# Residue replacements in a nanobody designed against a RelE/ParE family toxin

The target was a bacterial type II toxin-antitoxin system RelE/ParE family toxin.

Target sequence: MTPRYRVEFTRSARKEFERLPAKFRSKVIEALTLLSVNPYSELLQIKKLRGEEHLFRVRLRDHRVVYEIRDKTLVVTVIKIGHRREVYRR

Starting nanobody sequence (numbered sequentially along the chain): DVQLVESGGGSVQAGGSLRLSCAASGRTSSLYTMAWFRQAPGKEREFVVAIYVNVGIRSYADSVKGRFTISVDNAKDTVYLQMNSLKPEDTAVYYCAATGGFSFEESKMQYWGLGTQVTVSS

The two are predicted to dock like this:
């Protein structure tokens, strides 16, 4: 109910977010709100990225959001937002 | 329909701190994003920081990250910019901006304040 984590965008993730359709931006915001309460939330399709201790991704239909969790400072940093197909090409 | 009024600007020595405020009035319930931009003499206006006021999601320009902090009051109609460890390069007119859309782009901002001068002397 009360957020535990501050959620921030990197510059690149901010620009990727702004390119999303408005309906999908709302879906991303809803997911980030859940992460601000619990960045390990079972309500979301979350996966820890192999080889990166602090990196996770959540899948939202055709897109994924890559984020970093810093538990000491209680910050979630969104690093990348992209369509699954485009992530490999760009 | 929405008015933005900045305050808190002034002169300070390098290493010092200032706190800017931006009070929104009017149809503030239609605003999703509030932001700070700045313009130094002879330069283009640049993004400093923005926040989605209802959720608290924020983004900082790299040049101010770790030194500047944005916050919002309980009524969600005033944002603050705490500026610490100020450098001469931070000297600029600081503008508050807002939009009912979720965008941090300057061209998408619907409302602008008149700006407040920040001067950092070495």

All structures and binding outcomes were predicted from modeled complexes, and none was measured.

Variant 1. Carrying Val55Ser and Ser59Asn, both in CDR2, the binder was predicted to bind worse than the parent sequence. Val55 had rested against target Ile29, while Ser59 had hydrogen-bonded to the backbone of target Phe9 and to target Arg14. The variant could not be placed reliably on the target. Lost nonpolar contact or a poor fit of the longer asparagine could have been responsible.

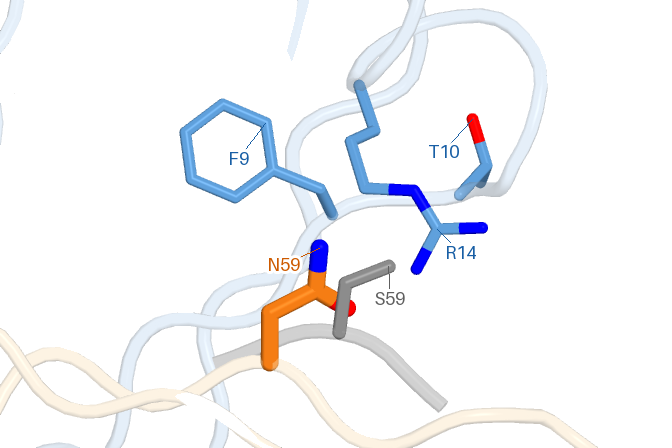
Ser59Asn near target Phe9, Thr10 and Arg14, with the old side chain in gray, the new one in orange and target residues in blue. Only one of the repeated predictions is pictured each time, with dashes for its possible hydrogen bonds; the text counts only contacts that most of the models share.

Variant 2. Tyr52Glu in CDR2 and Phe104Glu in CDR3 together seemed to hurt predicted binding. Tyr52 had contacted target Ile29, and Phe104 had lain against target Phe9 and Arg14, with its backbone hydrogen-bonded to target Glu18. No dependable complex emerged. Two carboxylates were probably poorly suited to a partly hydrophobic surface that already held an acidic residue.

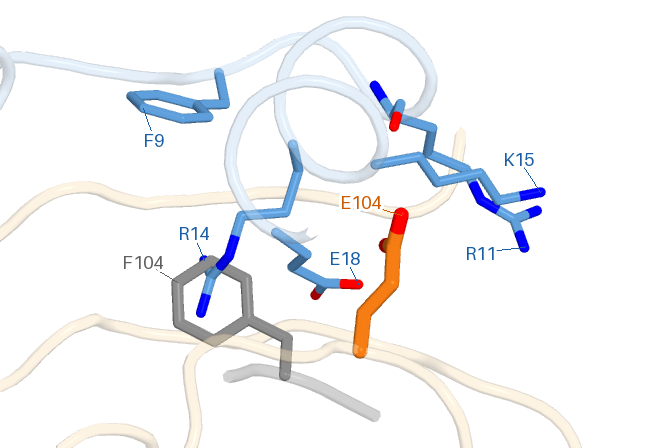
Phe104Glu with target Phe9, Arg11, Arg14, Lys15 and Glu18.

Variant 3. The CDR2 mutant Gly56Leu was expected to bind about as well as the parent sequence, which was retained. Glycine and leucine alike only grazed target Val7. Binder Val55 gained contact with target Thr33, and the backbone of binder Phe102 bonded to target Arg25, without net benefit. The added side chain apparently found little surface to cover.

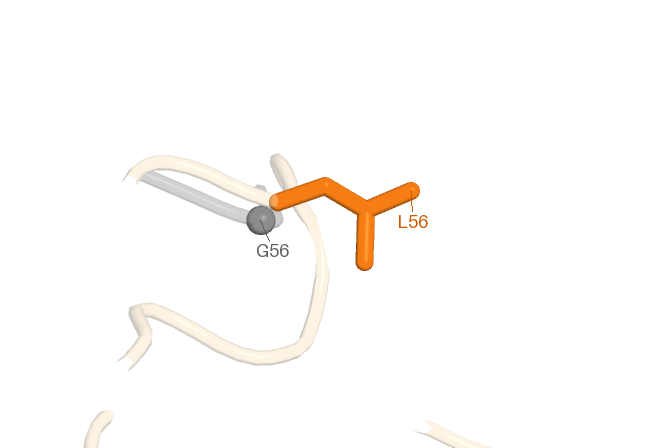
Gly56Leu, with no target residue near enough to be drawn.

Variant 4. Phe104Asn left the nanobody a weaker predicted binder. The ring that had covered target Phe9 and Arg14 was removed, and the binding mode became uncertain. The amide of asparagine presumably could not make up for the lost packing.

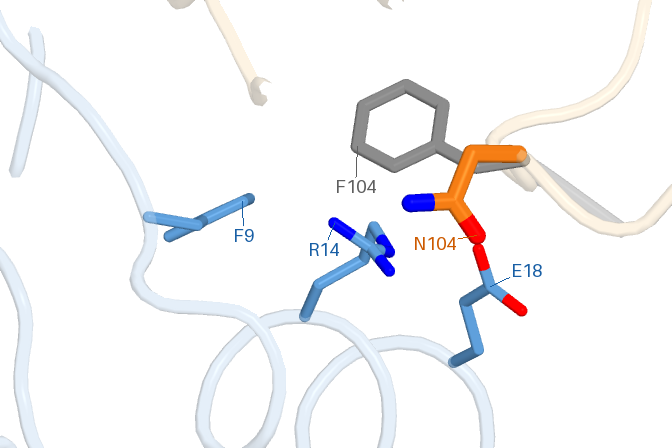
Phe104Asn, superposed on the parent complex, with target Phe9, Arg14 and Glu18.

Variant 5. For Val55His with Phe104Thr, the computed effect on binding was strongly favorable, and this variant became the parent sequence. His55 contacted target Ile29 as valine had. Thr104 gave up target Phe9 but kept the backbone bond to target Glu18, and now both hydrogen-bonded to and nestled against target Arg14 and Glu18. Binder Tyr52 exchanged target Ile29 for contact with target Phe9 and a hydrogen bond to Glu18, and binder Ser59 gained packing against target Arg14. A compact, branched hydroxyl side chain may have suited this charged pair better than phenylalanine or asparagine, although the comparison did not separate the two replacements.

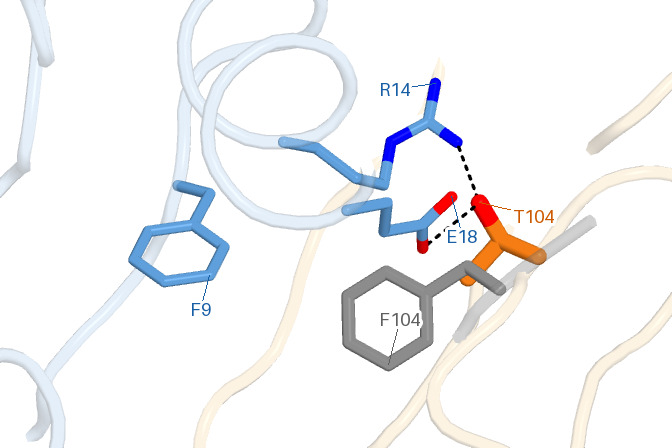
Phe104Thr with target Phe9, Arg14 and Glu18.

Variant 6. The model estimated that His55Leu with Thr104Phe greatly diminished binding. His55 had touched target Ile29 and Thr104 had bridged target Arg14 and Glu18, but the variant had no well-defined placement. Phenylalanine could not supply the side-chain hydrogen bonds of threonine, although a poor fit of Leu55 may also have contributed.

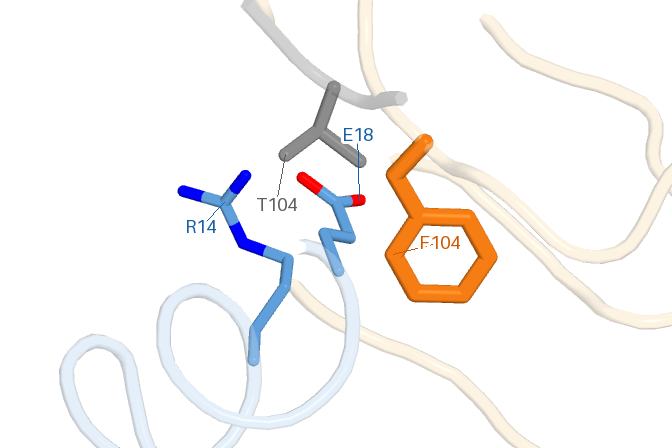
Thr104Phe with target Arg14 and Glu18.

Variant 7. With Arg58Gly in CDR2 and Thr104Arg, the binder was predicted to bind far worse than the parent sequence. Arg58 had paired backbone to backbone with the target strand at Val7 and Phe9. No trustworthy complex was obtained. Glycine retains those backbone groups, but its flexibility may have loosened the pairing, while Arg104 would have put a long cation beside target Arg14.

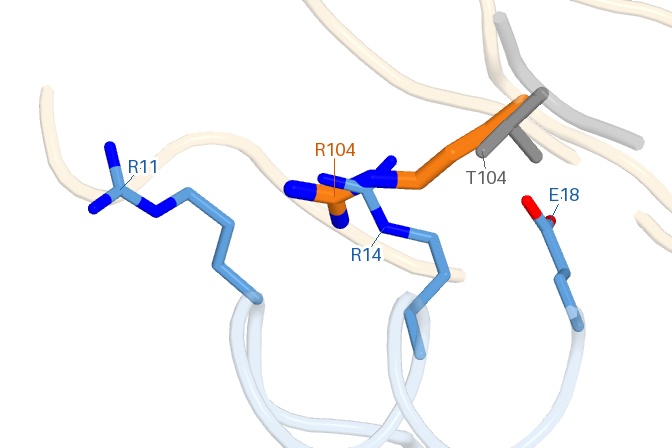
Thr104Arg, superposed on the parent complex, with target Arg11, Arg14 and Glu18.

Variant 8. Tyr52Arg, combined with Glu105Lys in CDR3, appeared to hurt predicted binding severely. Tyr52 had lain against target Phe9 and Phe17 and hydrogen-bonded to target Glu18, and Glu105 had sat near that same negative charge. Although both new residues were complementary in charge to target Glu18, the binder found no reliable position. Losing the ring beside two target phenylalanines may have outweighed any electrostatic gain.

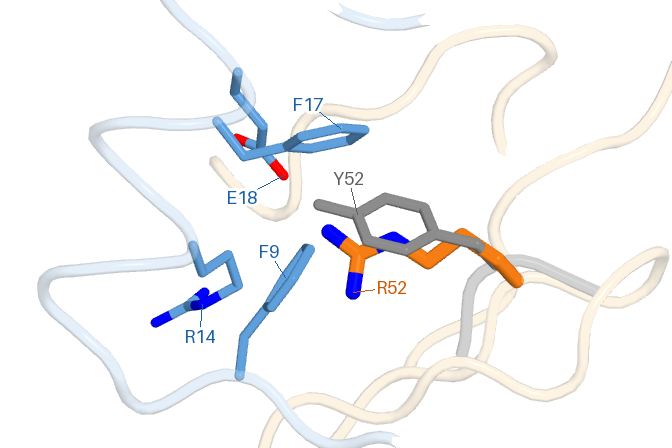
Tyr52Arg, superposed on the parent complex, with target Phe9, Arg14, Phe17 and Glu18.

Variant 9. The His55Met, Thr104Trp mutant was expected to bind much less avidly than the parent sequence. Its placement was too uncertain to show whether Met55 preserved the contact with target Ile29. Tryptophan was plausibly too bulky to reproduce the bonds of Thr104 to target Arg14 and Glu18, but its effect was not isolated.

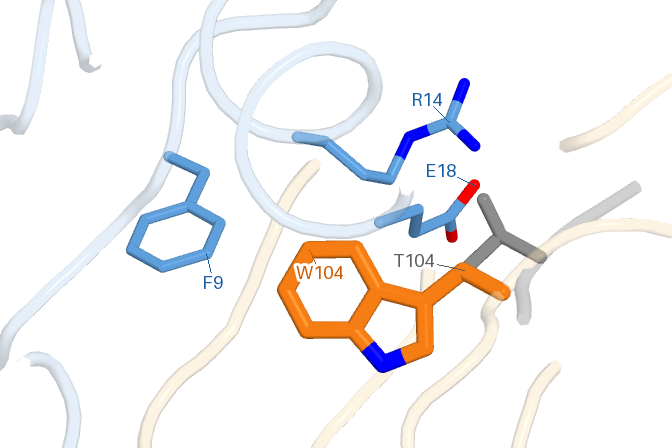
Thr104Trp with target Phe9, Arg14 and Glu18.

Variant 10. Asn54Lys in CDR2 and Ser103Arg in CDR3 made the nanobody a stronger predicted binder, and both were carried forward. Position 54 had no persistent target contact before or after, and position 103 only brushed target Glu18 in either form. Longer-range attraction to that glutamate was conceivable, but the contacts did not explain the gain.

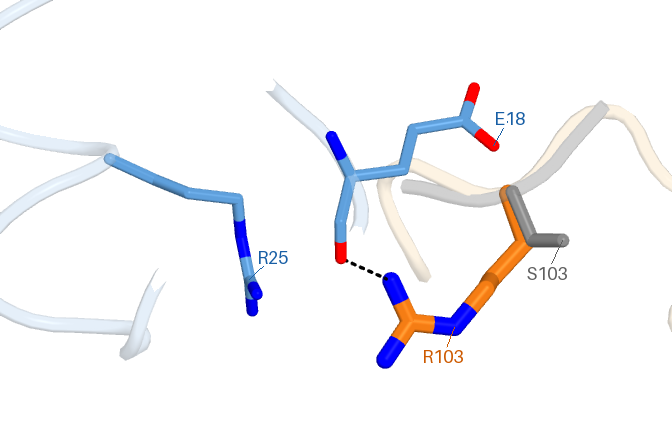
Ser103Arg with target Glu18 and Arg25.

Variant 11. For Ser59Arg with Glu105Asp, the computed effect was strongly unfavorable, and the binder adopted a different orientation. Ser59 had fitted against target Phe9 and Arg14 and hydrogen-bonded to both. Arg59 instead lay against target Phe17 and the like-charged Arg25, forming a salt bridge with target Glu18. Position 105 left the vicinity of that glutamate and barely reached target Ala22. The serine site probably could not accommodate arginine, and the new salt bridge did not compensate.

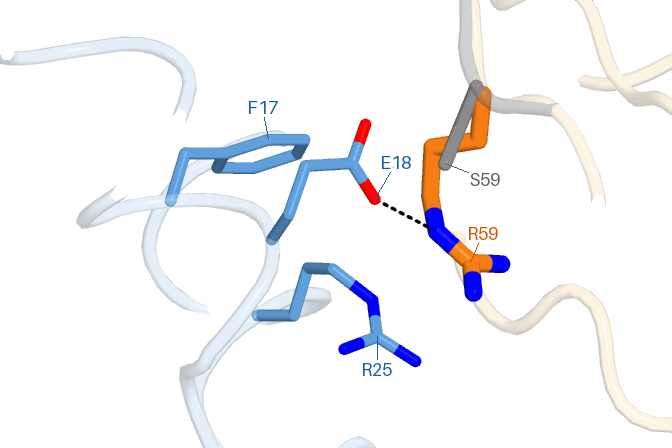
Ser59Arg, with the parent binder superposed on the new orientation, beside target Phe17, Glu18 and Arg25.

Variant 12. The model estimated that Tyr32Asn in CDR1 diminished binding. Neither side chain made a lasting target contact. Nevertheless, target Glu18 lost its hydrogen bond from binder Tyr52 and its packing with binder Thr104, while gaining contact with binder Arg103. Tyr32 may therefore have acted indirectly, by supporting the neighboring loops.

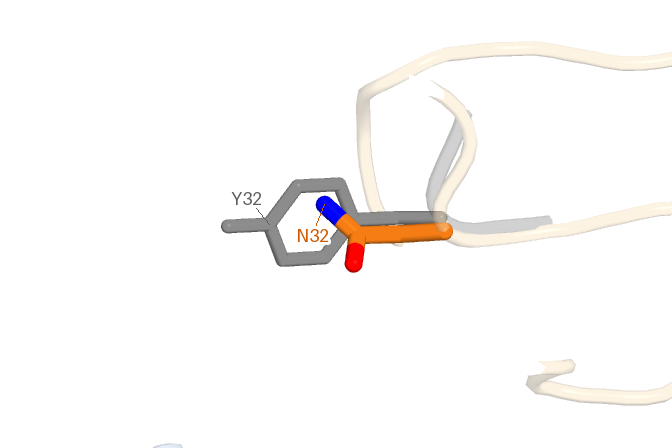
Tyr32Asn, with no target residue within drawing distance.

Variant 13. Bearing Tyr52Ile and Arg103Ser, the binder was predicted to bind far worse than the parent sequence. Ile52 lost the contacts of tyrosine with target Phe9, Phe17 and Glu18 and only skimmed target Ile29. Ser103 gained a hydrogen bond to target Glu18, and binder Ile57 reached target Ile29. However, binder Ser59 lost its bond to the target Phe9 backbone, and binder Thr104 no longer pressed against target Glu18. Since Ser103 had been present in earlier parents, the missing ring was the likelier main cause.

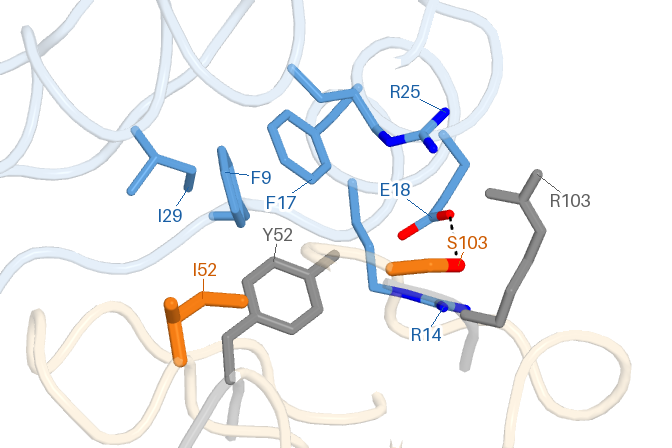
Tyr52Ile and Arg103Ser with target Phe9, Arg14, Phe17, Glu18, Arg25 and Ile29.

Variant 14. Ile57Thr in CDR2 seemed to hurt predicted binding substantially. Isoleucine had sat among target Val7, Phe9 and Leu32, whereas threonine touched target Val7, Glu8 and Phe9. Binder Tyr52 also lost its bond to target Glu18, and binder Ser59 its packing against target Phe9. Both side chains are beta-branched, so the likely problem was a polar hydroxyl on a hydrophobic patch.

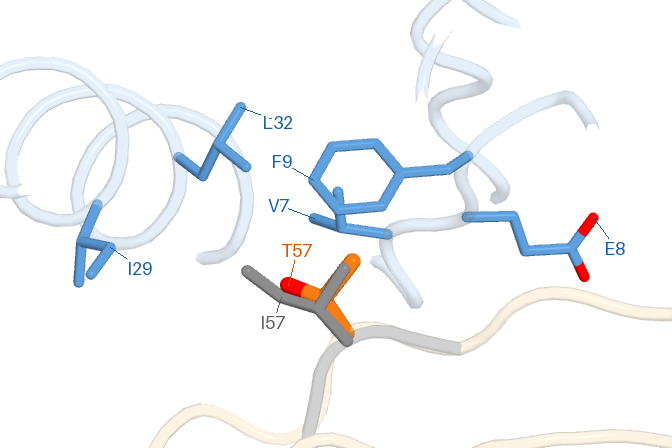
Ile57Thr with target Val7, Glu8, Phe9, Ile29 and Leu32.

Variant 15. The Tyr52Phe, Ile57Val mutant was expected to bind about as well as the parent sequence and was not carried forward. Phe52 lacked the hydrogen bond to target Glu18 but kept target Phe9 and Phe17, while Val57 kept target Val7, Phe9 and Leu32. Both also reached target Ile29. Binder Thr104 lost its bond to target Arg14 and its packing with Glu18, whereas binder Asp62 gained contact with target Arg11, and binder Phe102 with target Arg25 and Ser26. Because valine resembles threonine in shape, this result supported a need for nonpolar character at position 57. It also suggested that the ring at 52 mattered more than its hydroxyl.

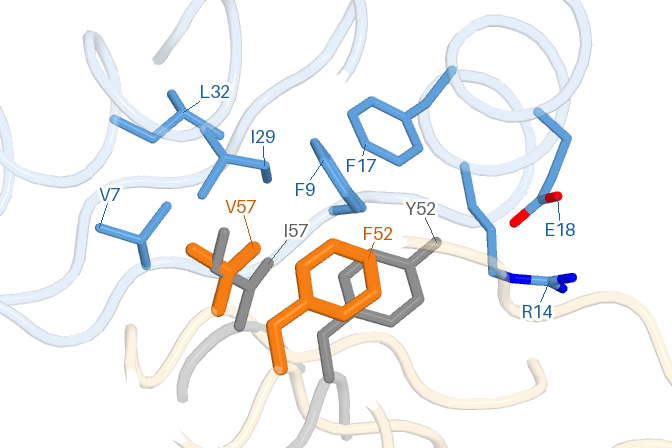
Ile57Val and Tyr52Phe with target Val7, Phe9, Arg14, Phe17, Glu18, Ile29 and Leu32.

Variant 16. His55Val left the nanobody a stronger predicted binder, and this variant became the parent sequence. Both residues contacted target Ile29, but nonpolar valine plausibly matched it better. Binder Ile57 gained contact with target Glu8, and binder Arg58 ceased to lie against the like-charged target Arg6. Since this replacement restored the starting residue, it pointed to Phe104Thr as the source of the gain in variant 5.

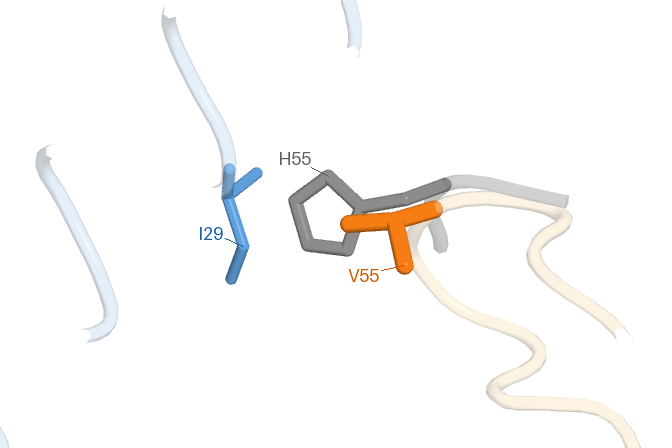
His55Val with target Ile29.

Variant 17. For Arg58Tyr with Thr104Arg, the computed effect was strongly unfavorable, and the binder docked differently. The backbone pairing of position 58 with target Val7 and Phe9 gave way to a backbone bond to target Arg14. Arg104 formed a salt bridge with target Glu18, but lay against the positively charged target Arg25 and no longer engaged Arg14. The new ion pair apparently could not replace the strand pairing and the threonine bonds.

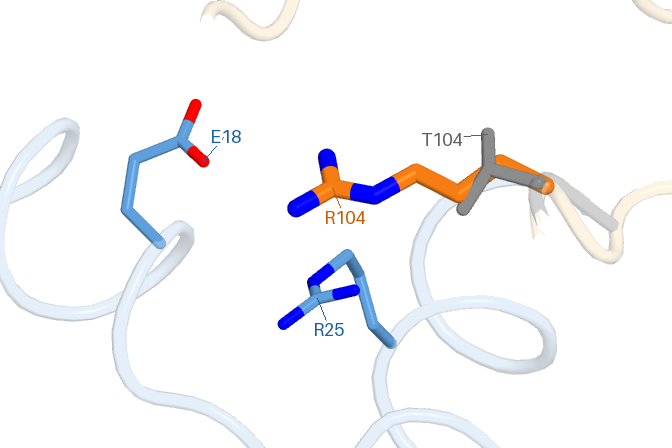
Thr104Arg, with the parent binder superposed on the new orientation, beside target Glu18 and Arg25.

Variant 18. The model estimated that Ser59Tyr with Arg103Tyr greatly diminished binding. No credible complex was produced. Arg103 had made only marginal contact with target Glu18, whereas Ser59 had been closely bonded to target Phe9 and Arg14. Crowding at position 59 was thus the more plausible cause, consistent with the asparagine and arginine variants, although each included a second replacement.

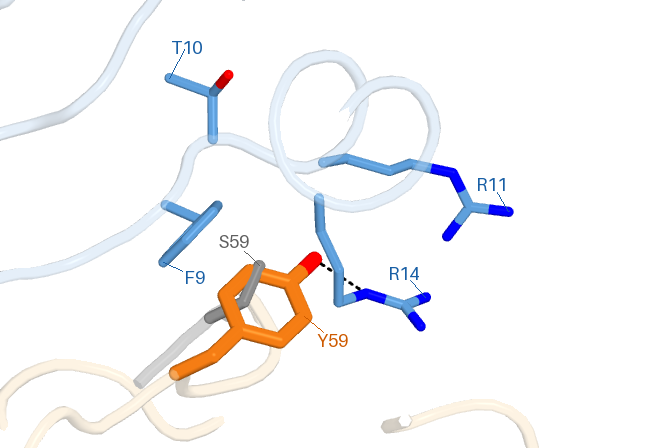
Ser59Tyr with target Phe9, Thr10, Arg11 and Arg14.

The best design was variant 16, which differed from the start by Asn54Lys, Ser103Arg and Phe104Thr. It was predicted to bind far better than the starting nanobody, through a confidently modeled interface.

Final sequence: DVQLVESGGGSVQAGGSLRLSCAASGRTSSLYTMAWFRQAPGKEREFVVAIYVKVGIRSYADSVKGRFTISVDNAKDTVYLQMNSLKPEDTAVYYCAATGGFRTEESKMQYWGLGTQVTVSS

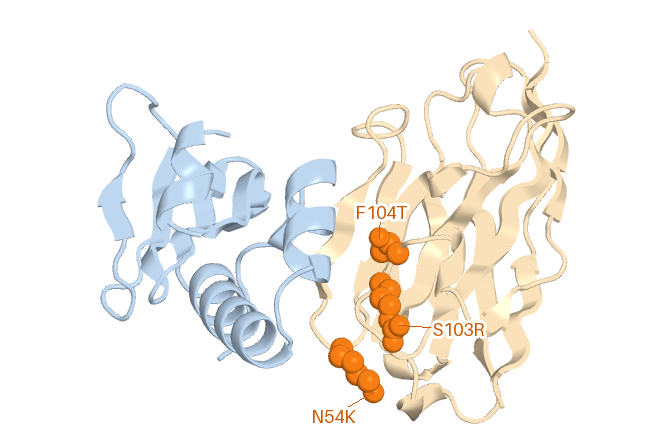
The final complex, with the target in pale blue, the binder in pale orange and side chains that differ from the start as orange spheres.

Overall, the predictions favored a binder that paired with the target strand at Val7 and Phe9 through the backbone of Arg58, with a small serine at 59 bonding to target Phe9 and Arg14. The adjoining hydrophobic surface called for nonpolar side chains: isoleucine or possibly valine at 57 against target Val7 and Phe9, valine at 55 against target Ile29, and an aromatic ring at 52 against target Phe9 and Phe17. Binder Phe102 covered target Phe17, Arg25 and Ile29, and framework Phe47 met target Arg14, although neither was varied. At the charged pair of target Arg14 and Glu18, threonine was the favored residue at binder position 104. Lys54 and Arg103 helped as a pair, and Tyr32 was worth retaining despite lacking steady contact.

The predictions disfavored a polar residue at 57 and asparagine at 104. Mostly on the evidence of paired replacements, they also argued against removing the ring at 52, replacing Arg58, enlarging Ser59, or placing bulky or charged side chains at 104, even where a new salt bridge formed.